# Reshaping a minibinder against a Streptomyces dioxygenase family protein

A tyrosine on one of the target's strands offered its broad aromatic side chain as a resting place for a 66-residue minibinder. The target was a 2,4'-dihydroxyacetophenone dioxygenase family protein from Streptomyces. All structures and binding outcomes described here were computed predictions, not measurements.

Target sequence: MSSAQGPVIPETALVPPEIAVAAVPEDDRVWVPQASGVWFRPLMFNTVTGQWCNLLKVTRAGIVSRHRHPGAVFGYVLKGKWYYYEHEWVAEAGHFVYEPPGEIHTLAVPEDCPEMITFFNISGAMAYVDETGVQTGYEDTFTKISMCRDHYRRNGLGASYVEQFIR

Starting binder: RRISDMSPEERERYAEENAERMTPMDRSLYYLYKAEGEAGKKLSPEEQELFALIQELILESLMDQQ

Backbone model:
């Protein structure tokens, strides 16, 4: 008996489970405080690549952060608008944004925008910088997982709630 | 006690004593324009006012957690 078989496809037990969730959560406890007037909602943390996805929600005007990201960032605006001081464009609801690695961005929300919500897929890390570009803070997939555990432990969802988003 | 009741010196000390409790984003933002004179030289009056309000919100958030 001869069989011209191709390579064996791995069993489903080796494939990480899919994620399909309502991006904007119905349970407000899912939003994790990232800063004053700023929350994130986790969607996926890839602990092998360091890539992560979340929604960012901002409910105040003005500068949100000044940062550099060593990897690429992809965004899709669900609600509202925002801009970078360094660029001429404004990201508005329905816009796709590609951010190449390495640039310093000063993210701001205009005063006429009471709330913005944007999906971000982030590779590598977020390095917060001062006005001269010197690093003053740092976040990555692992620090963001820790923020989720701490928040969900304190708010009653339980520290393990974030594990459904970890791959 | 409210942040608005503190002197500038009291607010600075409170921020320094509690900087470890700030998120990385808030800590970076709070100190983005470190010197009062430096901030005034680079920001418009409207931007300075908004930035001061953001700094106050950050400190109020820390007080509310205690």
């Amino acid at each position: 008996m001869s069989s011209a078989q191709g390579p064996v496809i791995p069993e489903t037990a080796l494939v990480p489970p899919e994620i399909a969730v309502a991006a904007v959560p119905e349970d407000d406890r899912v939003w994790v405080p990232q800063a004053s007037g700023v929350w994130f909602r986790p969607l996926m943390f890839n602990t092998v690549t360091g890539q992560w996805c979340n929604l960012l929600k901002v409910t105040r005007a003005g500068i949100v952060s000044r940062h550099r990201h060593p990897g690429a960032v992809f965004g899709y605006v669900l609600k509202g608008k925002w801009y970078y001081y360094e660029h001429e464009w404004v990201a508005e609801a329905g816009h796709f944004v590609y951010e190449p690695p390495g640039e310093i961005h000063t993210l701001a929300v205009p005063e006429d925008c009471p709330e913005m919500i944007t999906f971000f897929n982030i590779s590598g890390a977020m390095a917060y910088v001062d006005e001269t570009g010197v690093q003053t803070g740092y976040e990555d997939t692992f620090t963001k997982i820790s923020m989720c555990r701490d928040h969900y432990r304190r708010n009653g969802l339980g520290a393990s709630y974030v594990e459904q988003f970890i791959r | 006690r409210r942040i608005s009741d503190m002197s500038p010196e009291e607010r600075e000390r409170y921020a320094e004593e509690n900087a470890e409790r700030m998120t990385p984003m808030d800590r970076s933002l709070y100190y983005l324009y470190k010197a009062e004179g430096e901030a005034g030289k680079k920001l418009s009056p409207e931007e300075q006012e908004l930035f001061a309000l953001i700094q106050e919100l950050i400190l109020e958030s820390l007080m509310d957690q205690q």

That tyrosine, Y128, met P24, M25 and S28 at the beginning of the binder's helix 2. Farther along, L29 and Y33 lay against target I63, while helix 3 reached the target loop bearing R60 and G62. Each design was made from, and compared with, the template: the best binder up to that point.

## Design 1: A35S and L57M

Binder A35, in helix 2, had no lasting contact with the target, and L57, in helix 3, only grazed target S36 and R60. With A35S and L57M, predicted affinity increased, and this design became the template.

M57 settled against R60, while S35 found no steady partner. Flexible methionine may have suited the long aliphatic stem of arginine, though neither swap was tested alone.

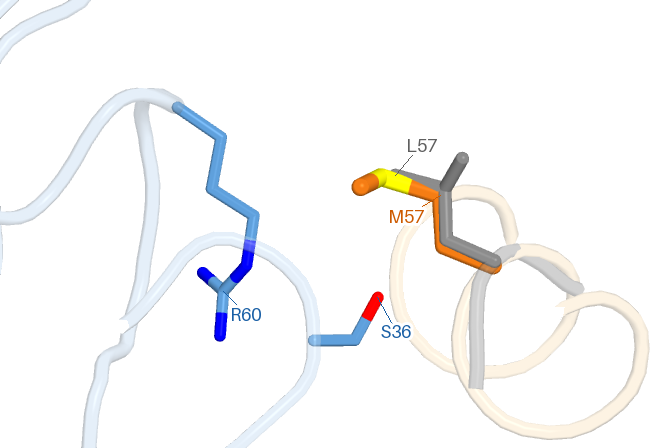
L57M beside target S36 and R60, with the old side chain gray, the new one orange and target residues blue. These views use one predicted model apiece and draw its polar contacts as dashes; some don't hold up in repeat predictions, and the text doesn't count them.

## Design 2: T23N, P24K and E47I

T23N replaced a loop threonine hydrogen-bonded to the backbone of target Q34, P24K a proline resting on target Y128 and E139, and E47I a helix 3 glutamate skimming target Y85. The combination was predicted to be highly damaging.

The binder could not be placed reliably. Threonine followed by proline often starts a helix, so this end of helix 2 may have been unsettled, but E47I could also have been responsible.

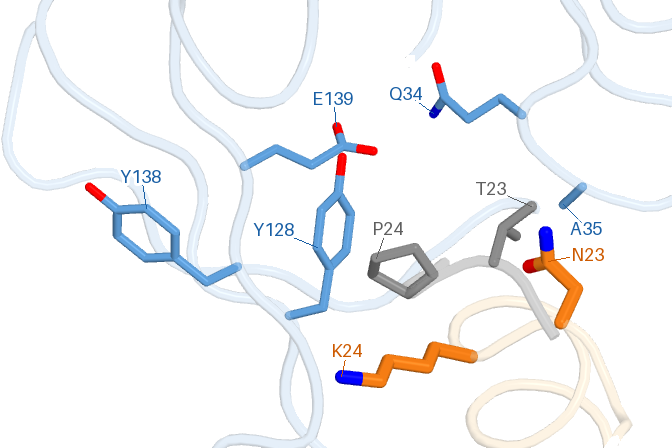
P24K and T23N with target Q34, Y128 and E139.

## Design 3: T23K, D26Q and E38D

Binder T23 and D26 hydrogen-bonded to the target backbone at Q34 and S36, respectively, and E38 in helix 2 brushed target E131. After T23K, D26Q and E38D, predicted affinity decreased sharply.

No dependable bound arrangement emerged. Backbone hydrogen bonds demand precise spacing, which the longer lysine and glutamine perhaps could not supply.

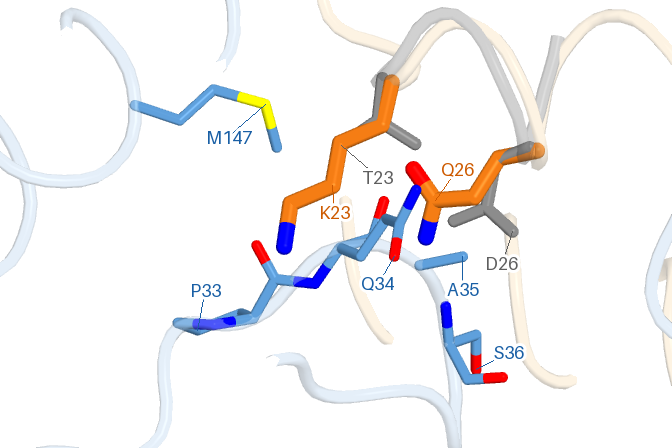
T23K and D26Q laid onto the template's pose, near target Q34, A35 and S36.

## Design 4: E47L

E47L put a hydrophobic side chain where glutamate had lightly touched target Y85. This design was expected to be a much weaker binder.

Leucine touched Y85 just as lightly, while binder M25 lost target V64 and L50 lost target A61. The binder may have shifted, but the local contacts did not explain so large an effect.

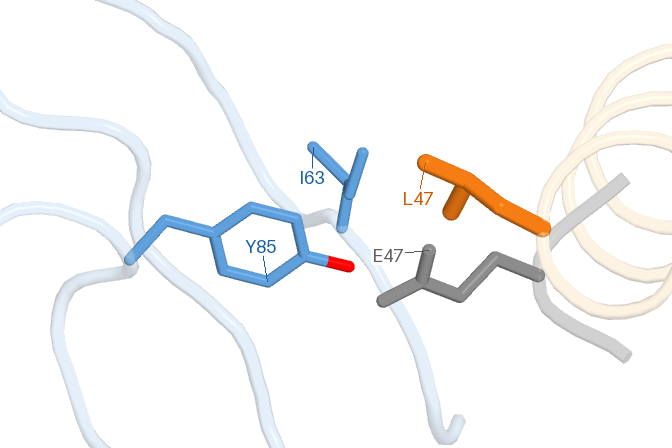
E47L with target I63 and Y85.

## Design 5: P24H and L32R

In helix 2, P24H removed the proline lying on target Y128 and E139, and L32R removed a leucine nestled among target I63, R66 and D130. The modelled interface deteriorated severely.

The binder's position became uncertain. An arginine beside R66 could have brought charge repulsion, and histidine lacked proline's rigid hold on the backbone.

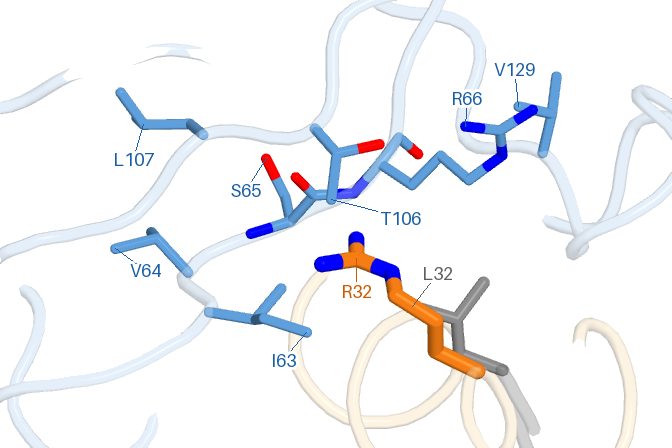
L32R laid onto the template's pose, near target I63, S65 and R66.

## Design 6: S28M and L32H

Binder S28 sat against target Y128 and hydrogen-bonded to T136, one helical turn from L32 and its contacts with target I63, R66 and D130. Together, S28M and L32H were predicted to be strongly deleterious.

There was no trustworthy pose to inspect. Methionine may have crowded a space suited to serine, and histidine may have been a poor substitute for nonpolar leucine.

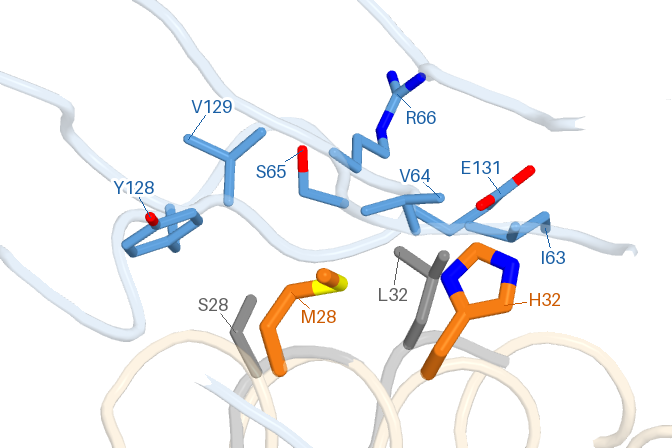
S28M and L32H among target I63, R66 and Y128.

## Design 7: T23V, S28A and Y33F

T23V, S28A and Y33F each removed a hydroxyl. T23 and S28 had hydrogen-bonded to target Q34 and T136, and Y33 had leaned on target I63 and E131. Predicted affinity decreased.

V23 touched target A35, A28 stayed on Y128, and F33 kept the tyrosine's partners. The hydrogen bonds to Q34 and T136 vanished, probably outweighing gains elsewhere, including a bond from binder E47 to target Y85.

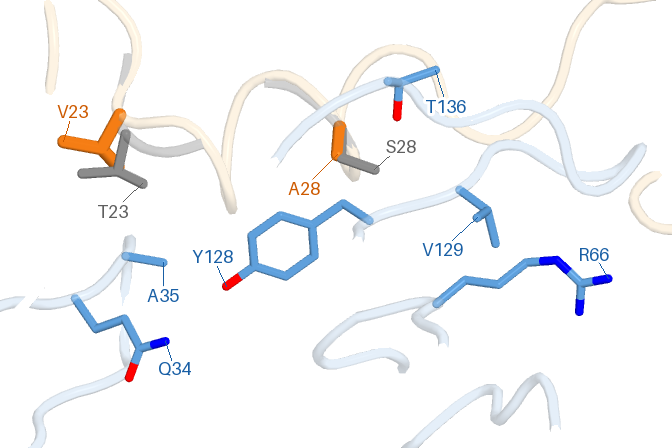
S28A and T23V with target Q34, A35, Y128 and T136.

## Design 8: M25L and I58V

Binder M25 was cradled by target Q34, A35, V38, V64, S65 and Y128, whereas I58 in helix 3 scarcely reached target S36. M25L with I58V gave a design expected to be a weaker binder.

L25 no longer reached V38 or V64, and binder L50 left target G62. Branched leucine plausibly lacked methionine's reach, although I58V may have contributed.

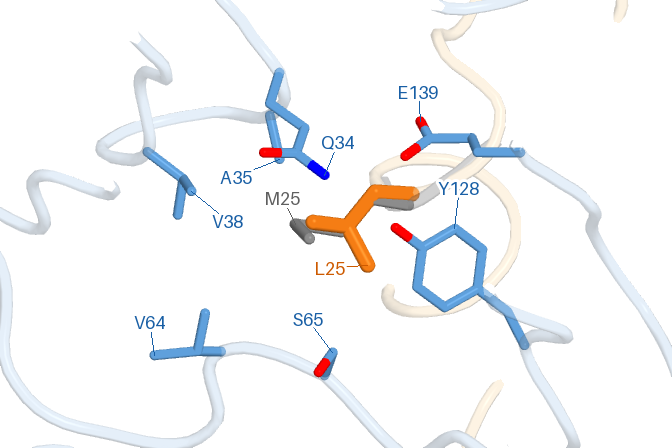
M25L amid target Q34, V38, V64 and Y128.

## Design 9: L50F

L50F enlarged a helix 3 residue lying against target A61 and G62. The swap was predicted to be deleterious.

F50 kept those partners and binder L29 gained target V64, but I54 lost target R60 and G62. The ring may have propped the next helical turn away from the loop.

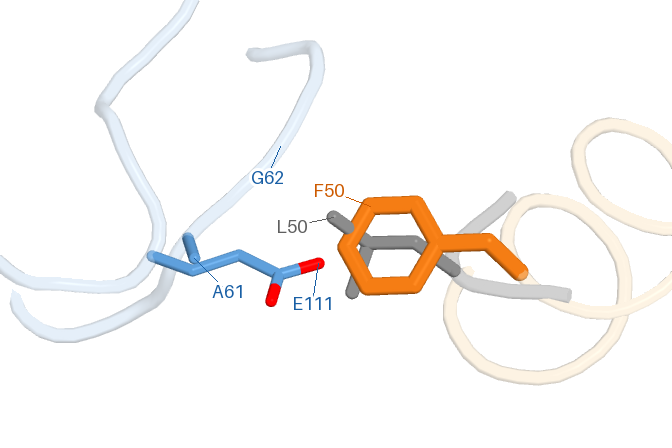
L50F beside target A61, G62 and E111.

## Design 10: S61E

Late in helix 3, S61 made only glancing contact with target S36. S61E was predicted to be beneficial, and it joined A35S and L57M in the template.

Glutamate lay against S36 and hydrogen-bonded to it, apparently spanning a gap too wide for serine. Binder L50 lost target G62 and was now resting on target E111.

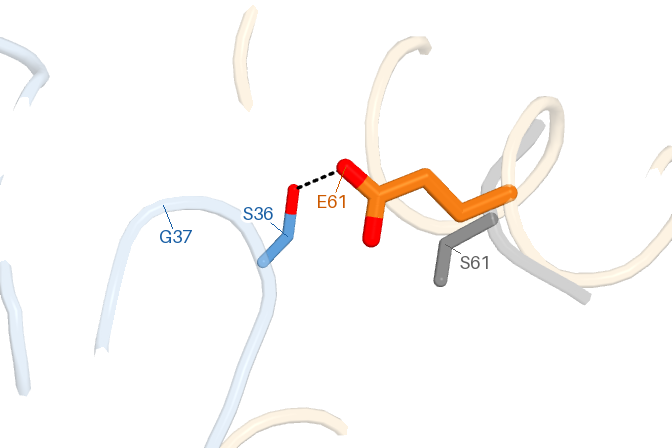
S61E with target S36 and G37.

## Design 11: L50N

L50N exchanged the leucine on target E111 for a polar amide. The modelled interface deteriorated.

N50 hydrogen-bonded to E111, and the backbone of binder G40 bonded to target E131. Surface hydrogen bonds compete with water, so these may not have repaid the loss of leucine's packing.

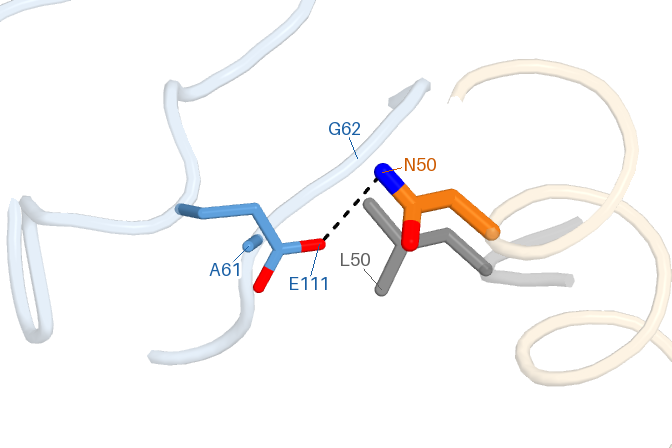
L50N near target A61, G62 and E111.

## Design 12: E36M and A39S

Neither E36 nor A39, late in binder helix 2, touched the target consistently. With E36M and A39S, predicted affinity decreased.

M36 grazed target E131 and S39 hydrogen-bonded to it. Other contacts formed with target I63 and E131, while binder L43 lost target Y85. These changes offered no clear explanation, though stripping water from the new hydroxyl may have been costly.

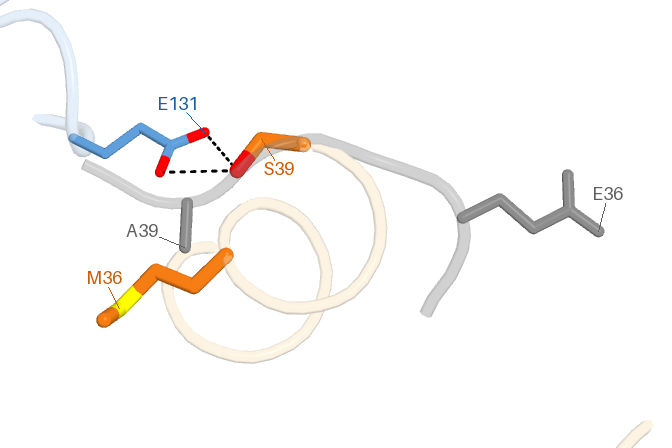
A39S and E36M beside target E131, with the old binder laid onto the new pose.

## Design 13: S28T and I58W

S28T added a methyl group to the serine held by target Y128 and T136, and I58W enlarged a residue at the fringe of target S36. The result was expected to be a far weaker binder.

It had no convincing placement on the target. Either branching at position 28 or the bulky tryptophan could have obstructed a close approach.

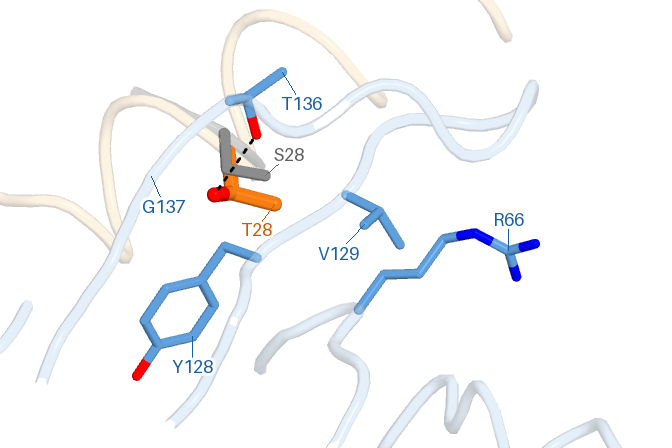
S28T with target R66, Y128 and T136.

## Design 14: F51I

F51I replaced a helix 3 phenylalanine that hardly met target I63. This swap was predicted to be very damaging.

I51 actually made fuller contact with I63, although binder L43 lost target Y85. The contacts left the size of the effect unexplained; the ring may have supported the binder's own fold.

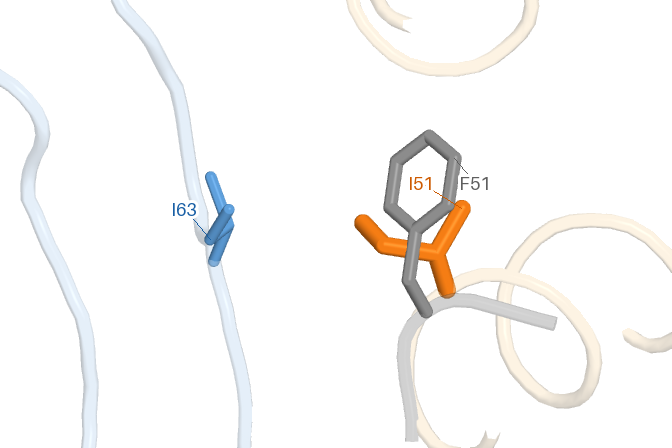
F51I next to target I63.

## Design 15: L29A and Y33R

Binder L29 and Y33 covered target I63 from successive turns of helix 2. Under L29A and Y33R, the modelled interface deteriorated greatly.

A29 merely brushed target V64, and R33 had no stable partner. Binder R27 and S28 gained bonds to the target backbone, but S28 lost its bond to T136. Removing hydrophobic cover from I63 was a likely cause.

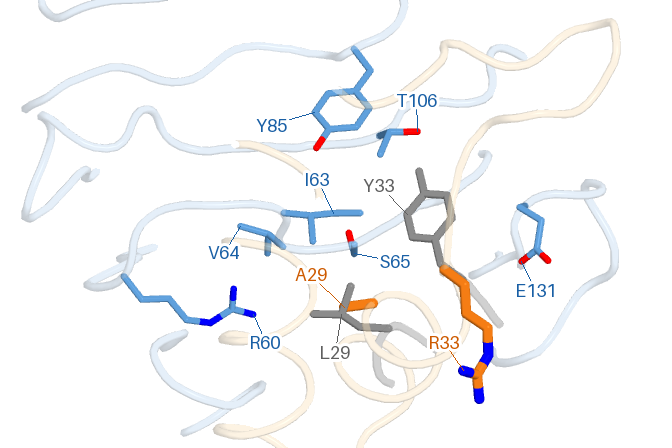
L29A and Y33R with target I63, V64 and E131.

## Design 16: T23L, S28H and L50R

T23L and S28H replaced the residues hydrogen-bonded to target Q34 and T136, and L50R replaced the leucine on target E111. A large decrease in predicted affinity followed.

L23 spread over target P33, Q34 and A35, H28 bonded to the backbone of target R66, and R50 formed a salt bridge with E111. Yet the original bonds disappeared, P24 left target Y128 and I54 left target R60. The larger side chains seemed to gain contacts at the expense of overall fit.

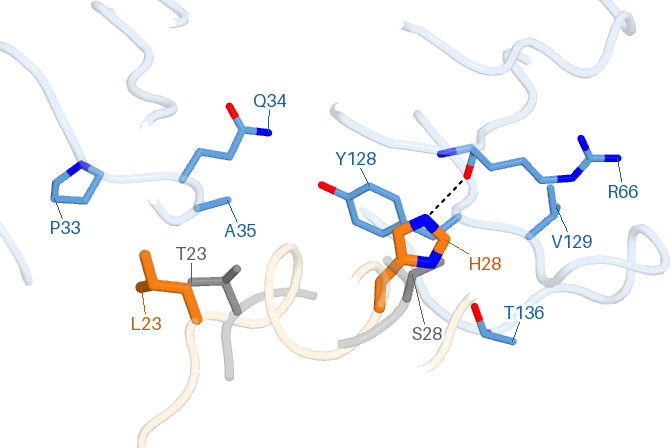
S28H and T23L among target Q34, R66, Y128 and T136.

## Design 17: E36M, S44T and E46R

E36M and S44T changed binder residues without steady target contacts, in helix 2 and the following loop. E46R reversed the charge of a helix 3 glutamate pressed against the equally negative target E111. The modelled interface improved, and all three swaps entered the template.

R46 formed a salt bridge with E111. Binder M36 and A39 rested on target E131, while S35 bonded to its backbone and touched D130; L43 lost target Y85. Turning repulsion into attraction was a plausible reason, though no swap was isolated.

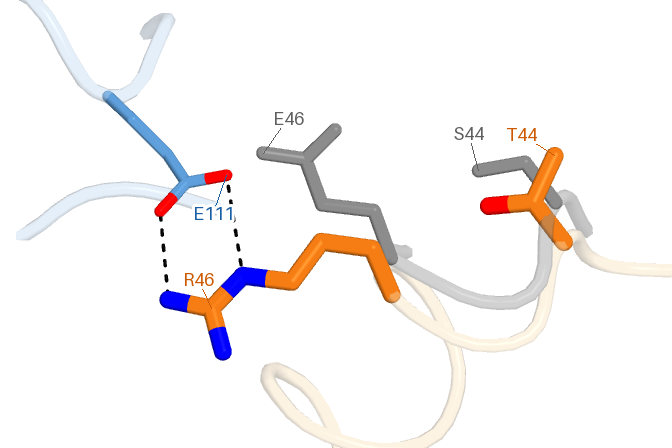
E46R and S44T with target E111.

## Design 18: A39S and L50N

Binder A39 now lay on target E131, and L50 remained on target E111. Combining A39S and L50N was predicted to be strongly deleterious.

Each new side chain hydrogen-bonded to its neighboring glutamate. As designs 11 and 12 had suggested, nonpolar packing here may have been worth more than a hydrogen bond.

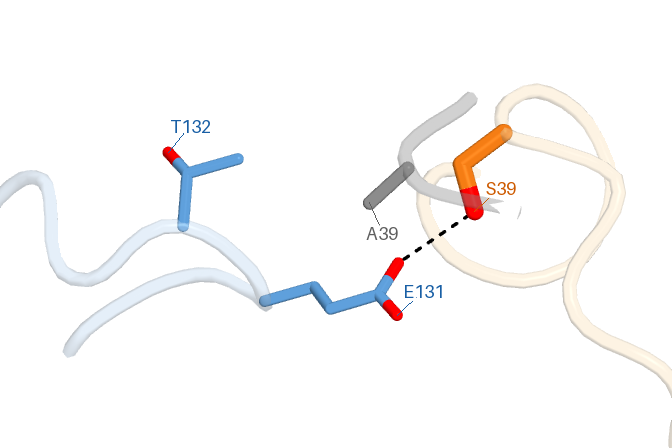
A39S beside target E131 and T132.

## The resulting binder

Design 17 was the best overall and was expected to be a much stronger binder than the starting sequence. It carried A35S, E36M, S44T, E46R, L57M and S61E, and its interface was predicted with confidence.

Final binder: RRISDMSPEERERYAEENAERMTPMDRSLYYLYKSMGEAGKKLTPREQELFALIQEMILEELMDQQ

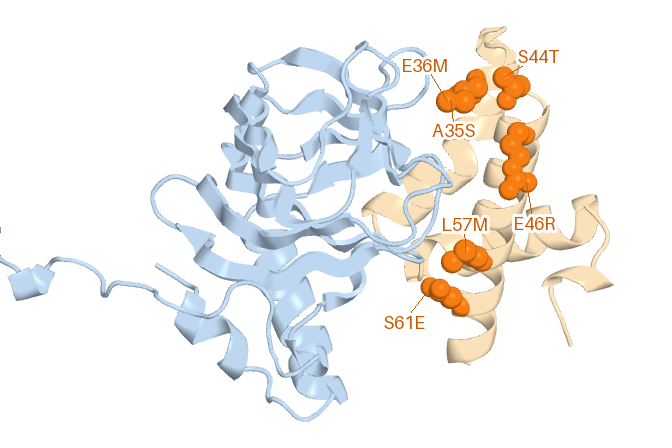
The whole final complex, with the target pale blue, the binder pale orange and side chains that differ from the start as orange spheres.

## What the predictions favored for this target

The predictions favored a precise fit around the start of binder helix 2: short polar T23, D26 and S28 for hydrogen bonds to target Q34, S36 and T136, proline at 24 against target Y128, and methionine at 25 reaching target V38 and V64. They also favored keeping L29, L32 and Y33 near target I63 and R66. These preferences all came from combined swaps, so each was less certain than the overall pattern.

Predicted gains came around that core. The favored binder offered serine at 35, methionine at 36 and alanine at 39 to target E131, a positive charge at 46 to target E111, I54 and M57 to target R60, and glutamate at 61 to target S36. Of these, only E61 was tested alone. Single swaps also supported keeping glutamate at 47, leucine at 50 and phenylalanine at 51.

The predictions disfavored designs that enlarged binder positions 23 or 28 or removed their hydroxyls, placed arginine at 32 or 33, put serine at 39, or made position 50 aromatic or polar. New hydrogen bonds and salt bridges accompanied predicted gains only when the existing core stayed in place.